The starting design was a 118-residue nanobody against tRNA 2-thiouridine synthesizing protein A from Actinomycetes.

Target sequence: MERLPDGAHLLRGGDLGCARLLVLLRQEAKQLPEGAVVHLETSDPIAPIDLPAWCRITGHGYLGPVEDEGVPRYGVRLSPVAKATDPQFPWRVVG

Starting nanobody: EVQLVESGGGLVQPGGSLRLSCAASDYISSFFGVGWYRQAPGKGREFVAAIYINGDTYYADSVKGRFTISRDNSKNTVYLQMNSLRAEDTAVYYCAALDLDYYGERYWGQGTQVTVSS

This is the structural model for those sequences.
Amino acid sequence: MERLPDGAHLLRGGDLGCARLLVLLRQEAKQLPEGAVVHLETSDPIAPIDLPAWCRITGHGYLGPVEDEGVPRYGVRLSPVAKATDPQFPWRVVG
Amino acid sequence: EVQLVESGGGLVQPGGSLRLSCAASDYISSFFGVGWYRQAPGKGREFVAAIYINGDTYYADSVKGRFTISRDNSKNTVYLQMNSLRAEDTAVYYCAALDLDYYGERYWGQGTQVTVSS
């Protein structure tokens, strides 16, 4: 996961959909500090609708759209008390 | 695989009401979210409203206070109650669902026409 100058972490999705990015985020977040901010980069036009809902259901913080370089980016603040998700099905909350 | 069937569209006068239904071929409790989108002639598809598995609802600013999304698990149906309809609400309305066991694209219905005209 790429580190940005402001201390946030960038997860580049390219043409990957929001669901695949959230699977990758689950895996990558294991190595991040508490309260880390991640910028999810994706061209999925539905991401700005689904991400706030996912954050509310899991307990992560949704930060909205953030500065990008041509592909939209959305900010998420990871919470240590958030509910876990399934390793393969990010919409399925397990804890 | 999943089939979504919209109904309840029609012709209505400005200020009128319609209730759209989205019936699913699978249990709606198996979806992370179900939503309504609309497309007017010559425009892109825009988000209208969504209801998520935890019961939370989201609305586009243009419909807040006029439209209400709800679900009835016993009838396996999601509803969009549309009040105070305006000419600008004229569009084909699509139901879309996000399956818990699938992280690809949404399943989409065929659409139902809503026409608001005097």

All structures here were modelled, and every effect on binding is a prediction rather than a measurement. Residues are numbered sequentially along each chain, not by an antibody scheme.

The nanobody lay across a helical surface and a neighbouring loop of the target. Its CDR1 placed Phe32 against target Trp54, Ile57 and Trp91. CDR2 followed the helix with Tyr52, Asn54, Asp56 and Tyr58, while framework Phe47 rested on target Ile49. From CDR3, Leu98, Leu100, Asp101 and Tyr103 met the target loop bearing Phe89, Trp91 and Arg92, and binder Arg106 formed a salt bridge with target Asp50.

## Design 1: F32L+Y102G

Binder Phe32 nestled among target Trp54, Ile57 and Trp91, whereas binder Tyr102 only grazed target Phe89 and Trp91. With leucine and glycine in their places, the design ranked lower than the start, which remained the reference, the best design so far. No reliable pose emerged. A smaller side chain at 32 or a more flexible CDR3 could have been responsible.

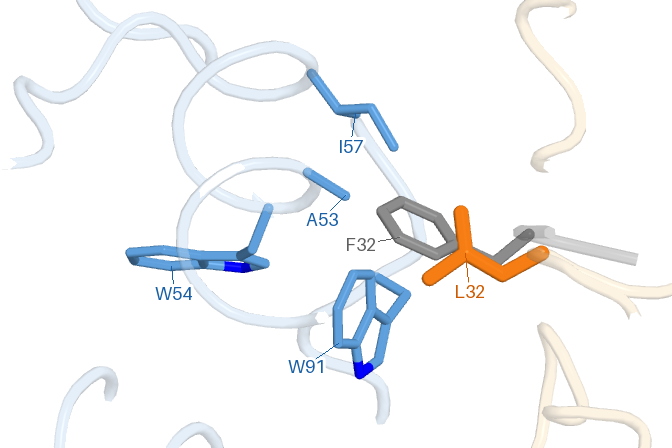
F32L is shown with the old side chain in gray, the new one in orange, and target Ala53, Trp54, Ile57 and Trp91 in blue. These views use one predicted model apiece and draw its polar contacts as dashes; the discussion ignores those that don't recur across predictions.

## Design 2: I53W+N54I

These CDR2 changes replaced Ile53, which brushed target Ile57, and Asn54, which leaned on it more fully. Predicted binding was weaker, and the pair was dropped. The nanobody could not be placed with confidence, so crowding by the added nonpolar bulk is only a possible explanation.

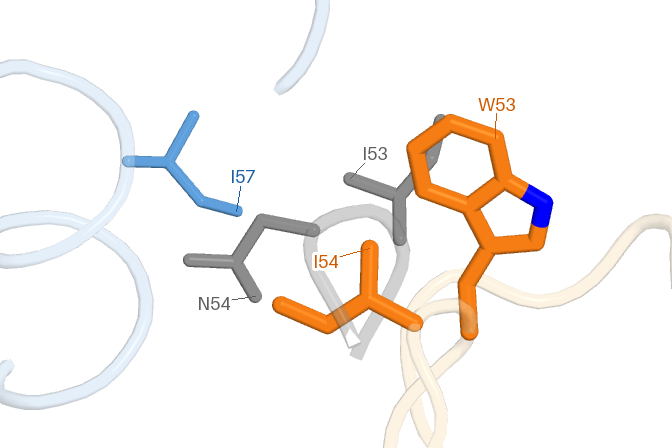
I53W+N54I is shown beside target Ile57.

## Design 3: F32Y

This change added a hydroxyl to the binder ring that sat against target Trp54, Ile57 and Trp91. The result was a predicted loss, so phenylalanine stayed. Although the new pose was uncertain, a plausible cause is the cost of burying a polar group in a hydrophobic patch without a hydrogen-bond partner.

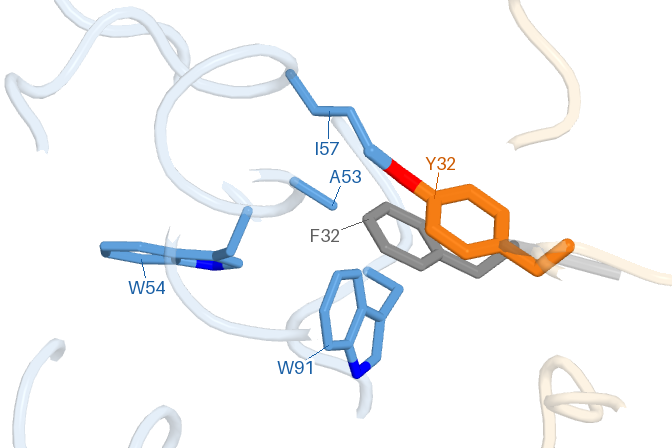
F32Y appears with target Ala53, Trp54, Ile57 and Trp91.

## Design 4: N54W

Binder Asn54, in contact with target Ile57, became tryptophan. This made a poorer predicted binder than the reference, and its placement was unresolved. A hydrophobic neighbour does not guarantee room for a large ring, and the compact amide may simply have fitted better.

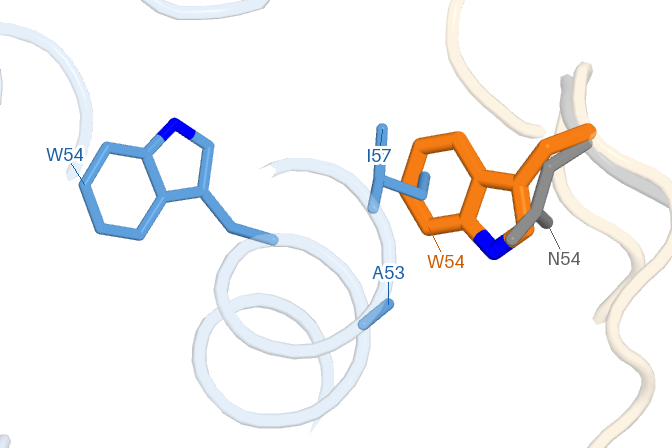
N54W is laid onto the earlier design's pose, near target Ala53, Trp54 and Ile57.

## Design 5: Y52K

Binder Tyr52 lay on target Ala53 and hydrogen-bonded to target Asp50 and the backbone of target Ile49. Replacing it with lysine was predicted to diminish binding, and tyrosine was retained. Modelling gave no dependable arrangement. Lysine could in principle pair with the aspartate, but a flexible chain probably could not reproduce the ring's packing and hydrogen-bond geometry.

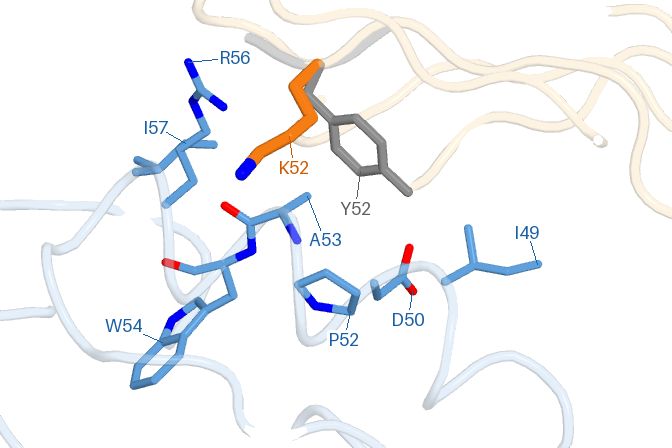
Y52K is overlaid on the earlier pose, with target residues including Ile49, Asp50 and Ala53.

## Design 6: Y102D

Aspartate replaced binder Tyr102, the CDR3 residue in glancing contact with target Phe89 and Trp91. The design ranked higher and became the reference, carrying Y102D forward. Asp102 only skimmed target Phe89, so direct contacts do not explain the gain. A small charged residue may have suited this peripheral position better than an underused aromatic ring.

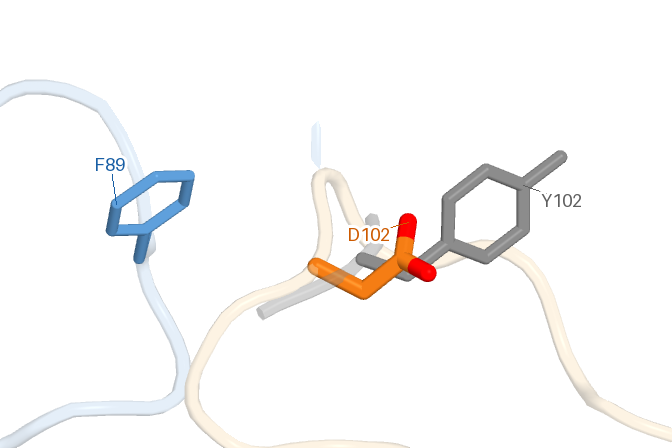
Y102D is shown next to target Phe89.

## Design 7: D101H

Binder Asp101 formed a salt bridge with target Arg92. With histidine there, predicted binding was weaker than for the new reference, and the change was discarded. His101 still reached the arginine, but through a hydrogen bond. Since histidine is mostly neutral, the result suggests that the negative charge itself was useful.

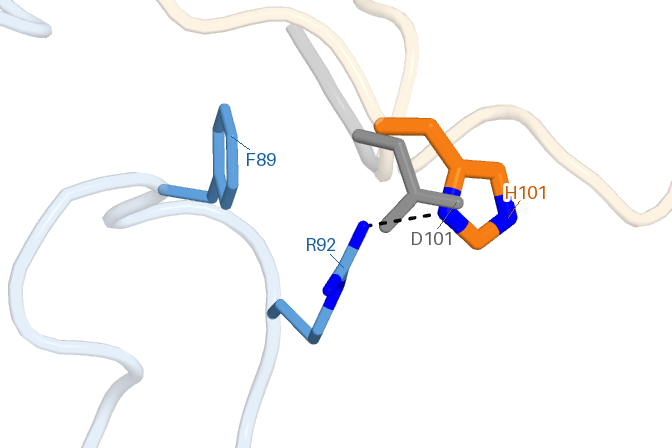
D101H appears alongside target Phe89 and Arg92.

## Design 8: Y52F

This change kept the binder ring that covered target Ala53 but removed the hydroxyl available for bonding to target Asp50 and the Ile49 backbone. The design ranked lower and was set aside. It had no trustworthy pose, but because only the hydroxyl differed, lost hydrogen bonding is the likeliest cause.

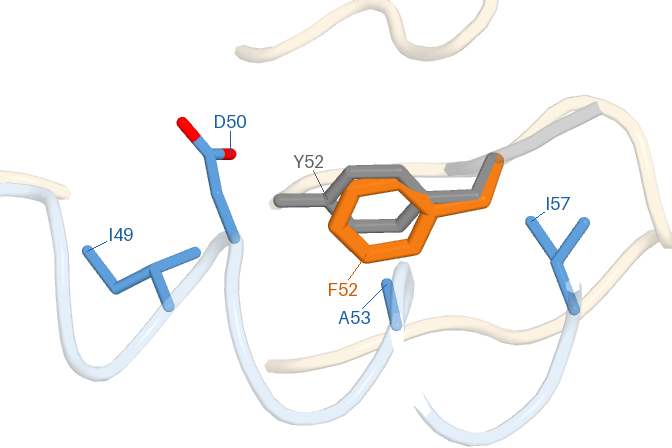
Y52F is placed on the earlier pose, beside target Ile49, Asp50, Ala53 and Ile57.

## Design 9: N54D+D101S

Binder Asn54, against target Ile57, became aspartate, while binder Asp101, paired with target Arg92, became serine. Together they brought a predicted loss, leaving the reference unchanged. The new contacts could not be established. Placing a charge by a hydrophobic side chain and removing a salt bridge could each have hurt.

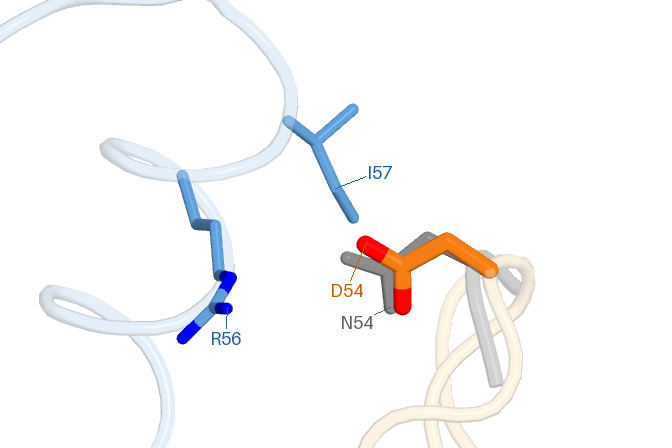
N54D is superimposed on the earlier pose, near target Arg56 and Ile57.

## Design 10: Y52L+N54E

Leucine replaced binder Tyr52, which engaged target Ile49, Asp50 and Ala53, and glutamate replaced binder Asn54 beside target Ile57. This was a far poorer predicted binder, with no convincing pose, and neither change was kept. Leucine cannot supply tyrosine's side-chain hydrogen bonds, and a longer, charged residue at 54 may have compounded the problem.

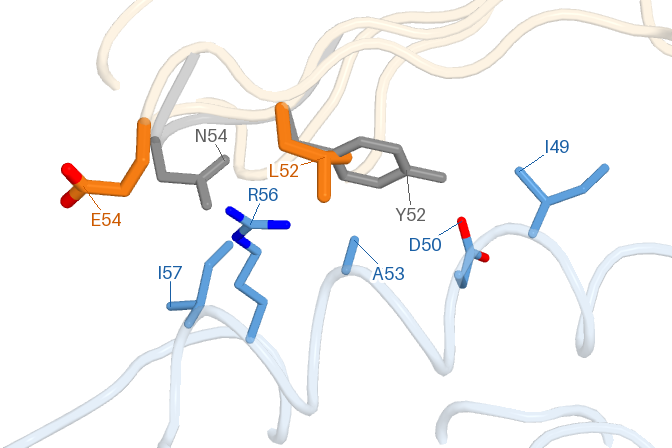
Y52L+N54E is laid onto the earlier pose, with target Ile49, Asp50, Ala53, Arg56 and Ile57.

## Design 11: D99V+L100I

In the reference, binder Asp99 made marginal contact with target Trp91, and binder Leu100 lay against target Trp91 and Arg92. Changing them to valine and isoleucine was predicted to boost binding greatly, and both joined Y102D in a new reference.

Val99 still only brushed target Trp91, and Ile100 rested on target Arg92. Further along CDR3, the backbone of Gly104 gained a hydrogen bond to target Trp91. Both new side chains branch close to the backbone and restrict its motion, so they may have settled the loop into a better shape. Removing a charge near the tryptophan might also have helped, but neither change was tested alone.

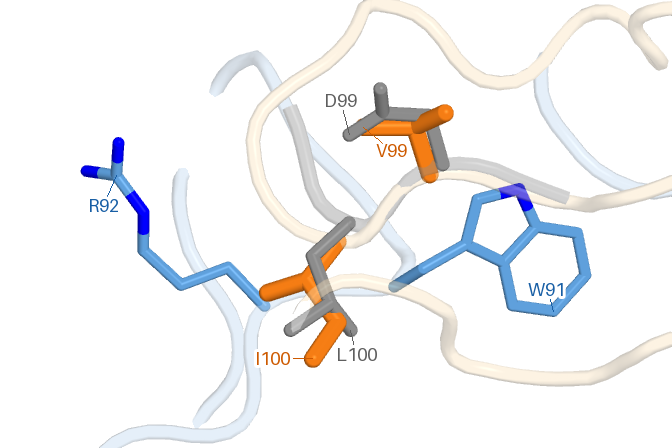
D99V+L100I is shown with target Trp91 and Arg92.

## Design 12: F32Y+Y103F

Binder Phe32, still against target Trp54, Ile57 and Trp91, received a hydroxyl, while binder Tyr103, now against target Gln88 and Phe89, gave one up. Predicted binding was much weaker, and the reference stood. The complex was too uncertain to interpret. F32Y had been unfavourable alone and probably contributed again, while the effect of Y103F remained unknown.

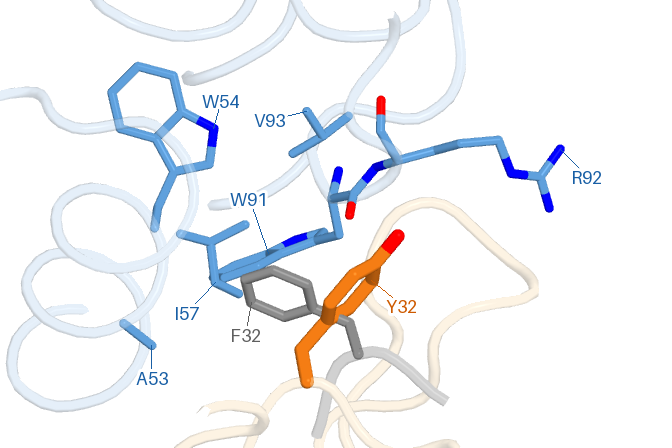
F32Y is shown among target Ala53, Trp54, Ile57, Trp91, Arg92 and Val93.

## Design 13: D56W+I100L

Tryptophan replaced binder Asp56, the salt-bridge partner of target Arg56, and binder Ile100, on target Arg92, reverted to leucine. The design ranked far lower and was not pursued. No firm pose was found. Tryptophan cannot maintain the charge pair, and the reversion may have disturbed CDR3, but their shares of the loss cannot be separated.

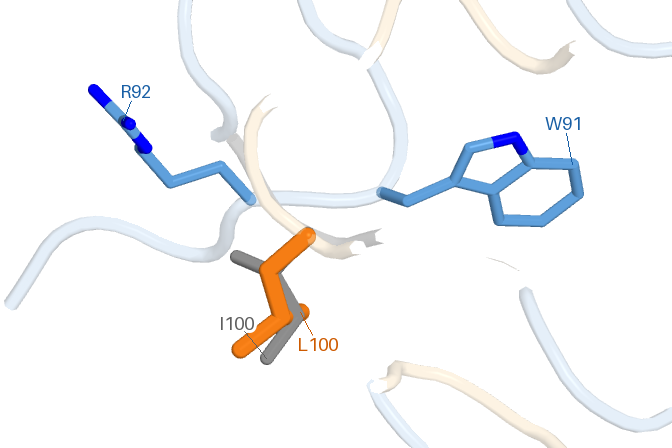
I100L appears beside target Trp91 and Arg92.

## Design 14: F32I+I100W

Binder Phe32, in the patch formed by target Trp54, Ile57 and Trp91, became isoleucine, and binder Ile100, against target Arg92, became tryptophan. A large predicted loss followed, so both reference residues stayed. With the binding mode unresolved, one tentative reading is that isoleucine underfilled the patch while tryptophan crowded the loop.

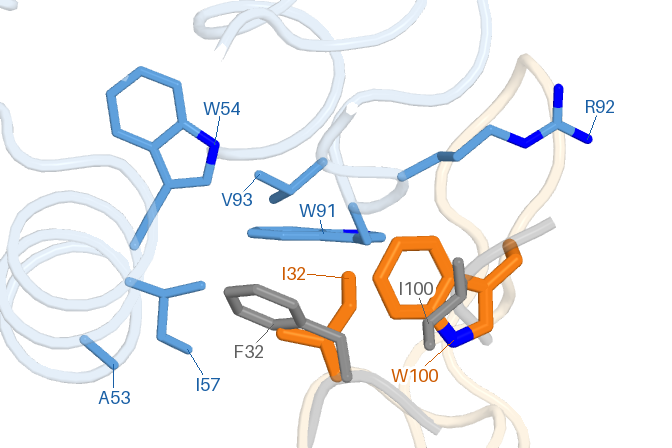
F32I+I100W is overlaid on the earlier pose, with target residues including Trp54, Ile57, Trp91 and Arg92.

## Design 15: V99F+G104M

Both changes enlarged binder residues near target Trp91, which Val99 touched lightly and Gly104 held through a backbone hydrogen bond. The pair was predicted to diminish binding sharply and was rejected. Phe99 still only grazed the tryptophan, and Met104 kept no consistent contact with the target. Glycine may have allowed a close approach or backbone shape that methionine could not, although the larger ring at 99 could also have shifted the loop.

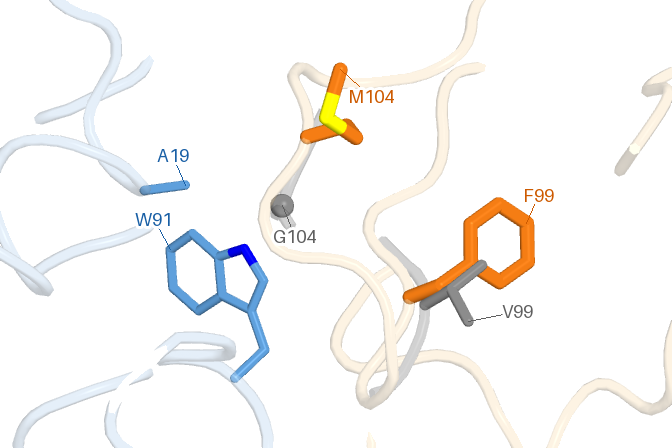
V99F+G104M is shown with target Ala19 and Trp91.

## Design 16: I100L+D102E

Binder Ile100, resting on target Arg92, became leucine, and binder Asp102, at the fringe of target Gln88, Phe89 and Pro90, became glutamate. The result was a much poorer predicted binder than the reference. Leu100 no longer lay against the arginine and only skimmed target Phe89 and Trp91, while Glu102 just reached target Pro90. This suggests that side-chain shape at 100 mattered, though the longer acid may have contributed.

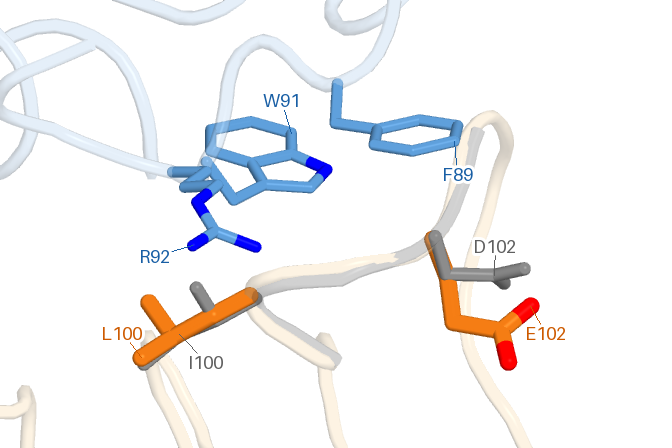
I100L+D102E appears with target Phe89, Trp91 and Arg92.

## Design 17: F32D+Y103F

Aspartate replaced binder Phe32 amid target Trp54, Ile57 and Trp91, and phenylalanine replaced binder Tyr103 beside target Gln88 and Phe89. Predicted binding was far weaker, and neither change was adopted. The model offered no secure placement. Exchanging a ring for a charge in a hydrophobic patch was probably costly, although Y103F again could not be judged separately.

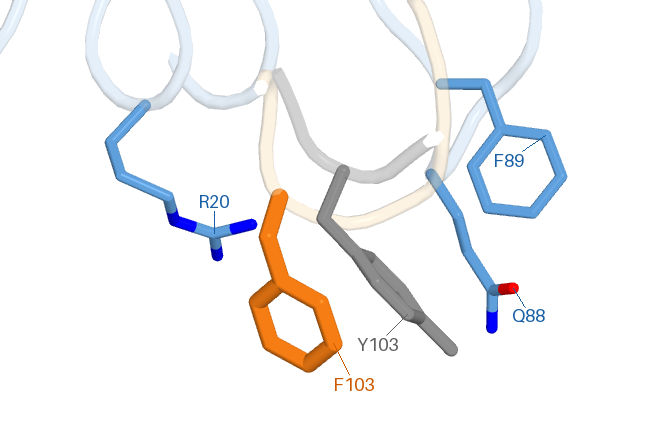
Y103F is laid onto the earlier pose, near target Arg20, Gln88 and Phe89.

## The resulting design and what the target favors

The best design overall was design 11, which carried D99V+L100I+Y102D and ranked far higher than the start. Its interface was predicted with moderate confidence.

Final nanobody: EVQLVESGGGLVQPGGSLRLSCAASDYISSFFGVGWYRQAPGKGREFVAAIYINGDTYYADSVKGRFTISRDNSKNTVYLQMNSLRAEDTAVYYCAALVIDDYGERYWGQGTQVTVSS

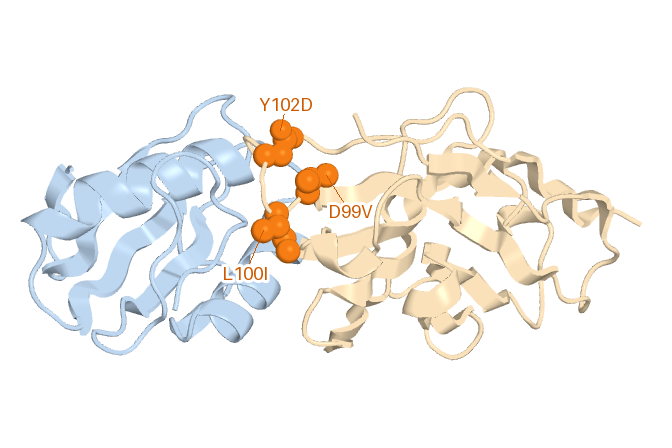
The whole final complex is shown with the target in pale blue, the binder in pale orange, and side chains that differ from the start as orange spheres.

Along the target helix, the predictions favor phenylalanine at binder position 32, against target Trp54, Ile57 and Trp91, and tyrosine at 52, with its ring on target Ala53 and a hydrogen bond to target Asp50. They also favor compact, neutral asparagine at binder position 54. Every design that altered one of these positions ranked lower, though many carried another change as well.

The best model also matches charges, pairing binder Asp56 with target Arg56, binder Asp101 with target Arg92, and binder Arg106 with target Asp50. Of these, only Asp101 was tested alone. Binder Tyr37, Phe47, Tyr58 and Leu98 supplied packing against target Ile46, Ile49, Ala53 and Trp91, respectively, but were never varied.

At the target loop, the predictions favor binder Val99 and Ile100 together, aspartate at the peripheral position 102, and Gly104 with its backbone bonded to target Trp91. Binder Tyr103 covered target Gln88 and Phe89, though the need for its hydroxyl is unsettled. The predictions argue against polar or smaller residues at binder position 32, removing the hydroxyl at 52, giving up the acids that face the target's arginines, and adding bulk at 54 or around 99, 100 and 104.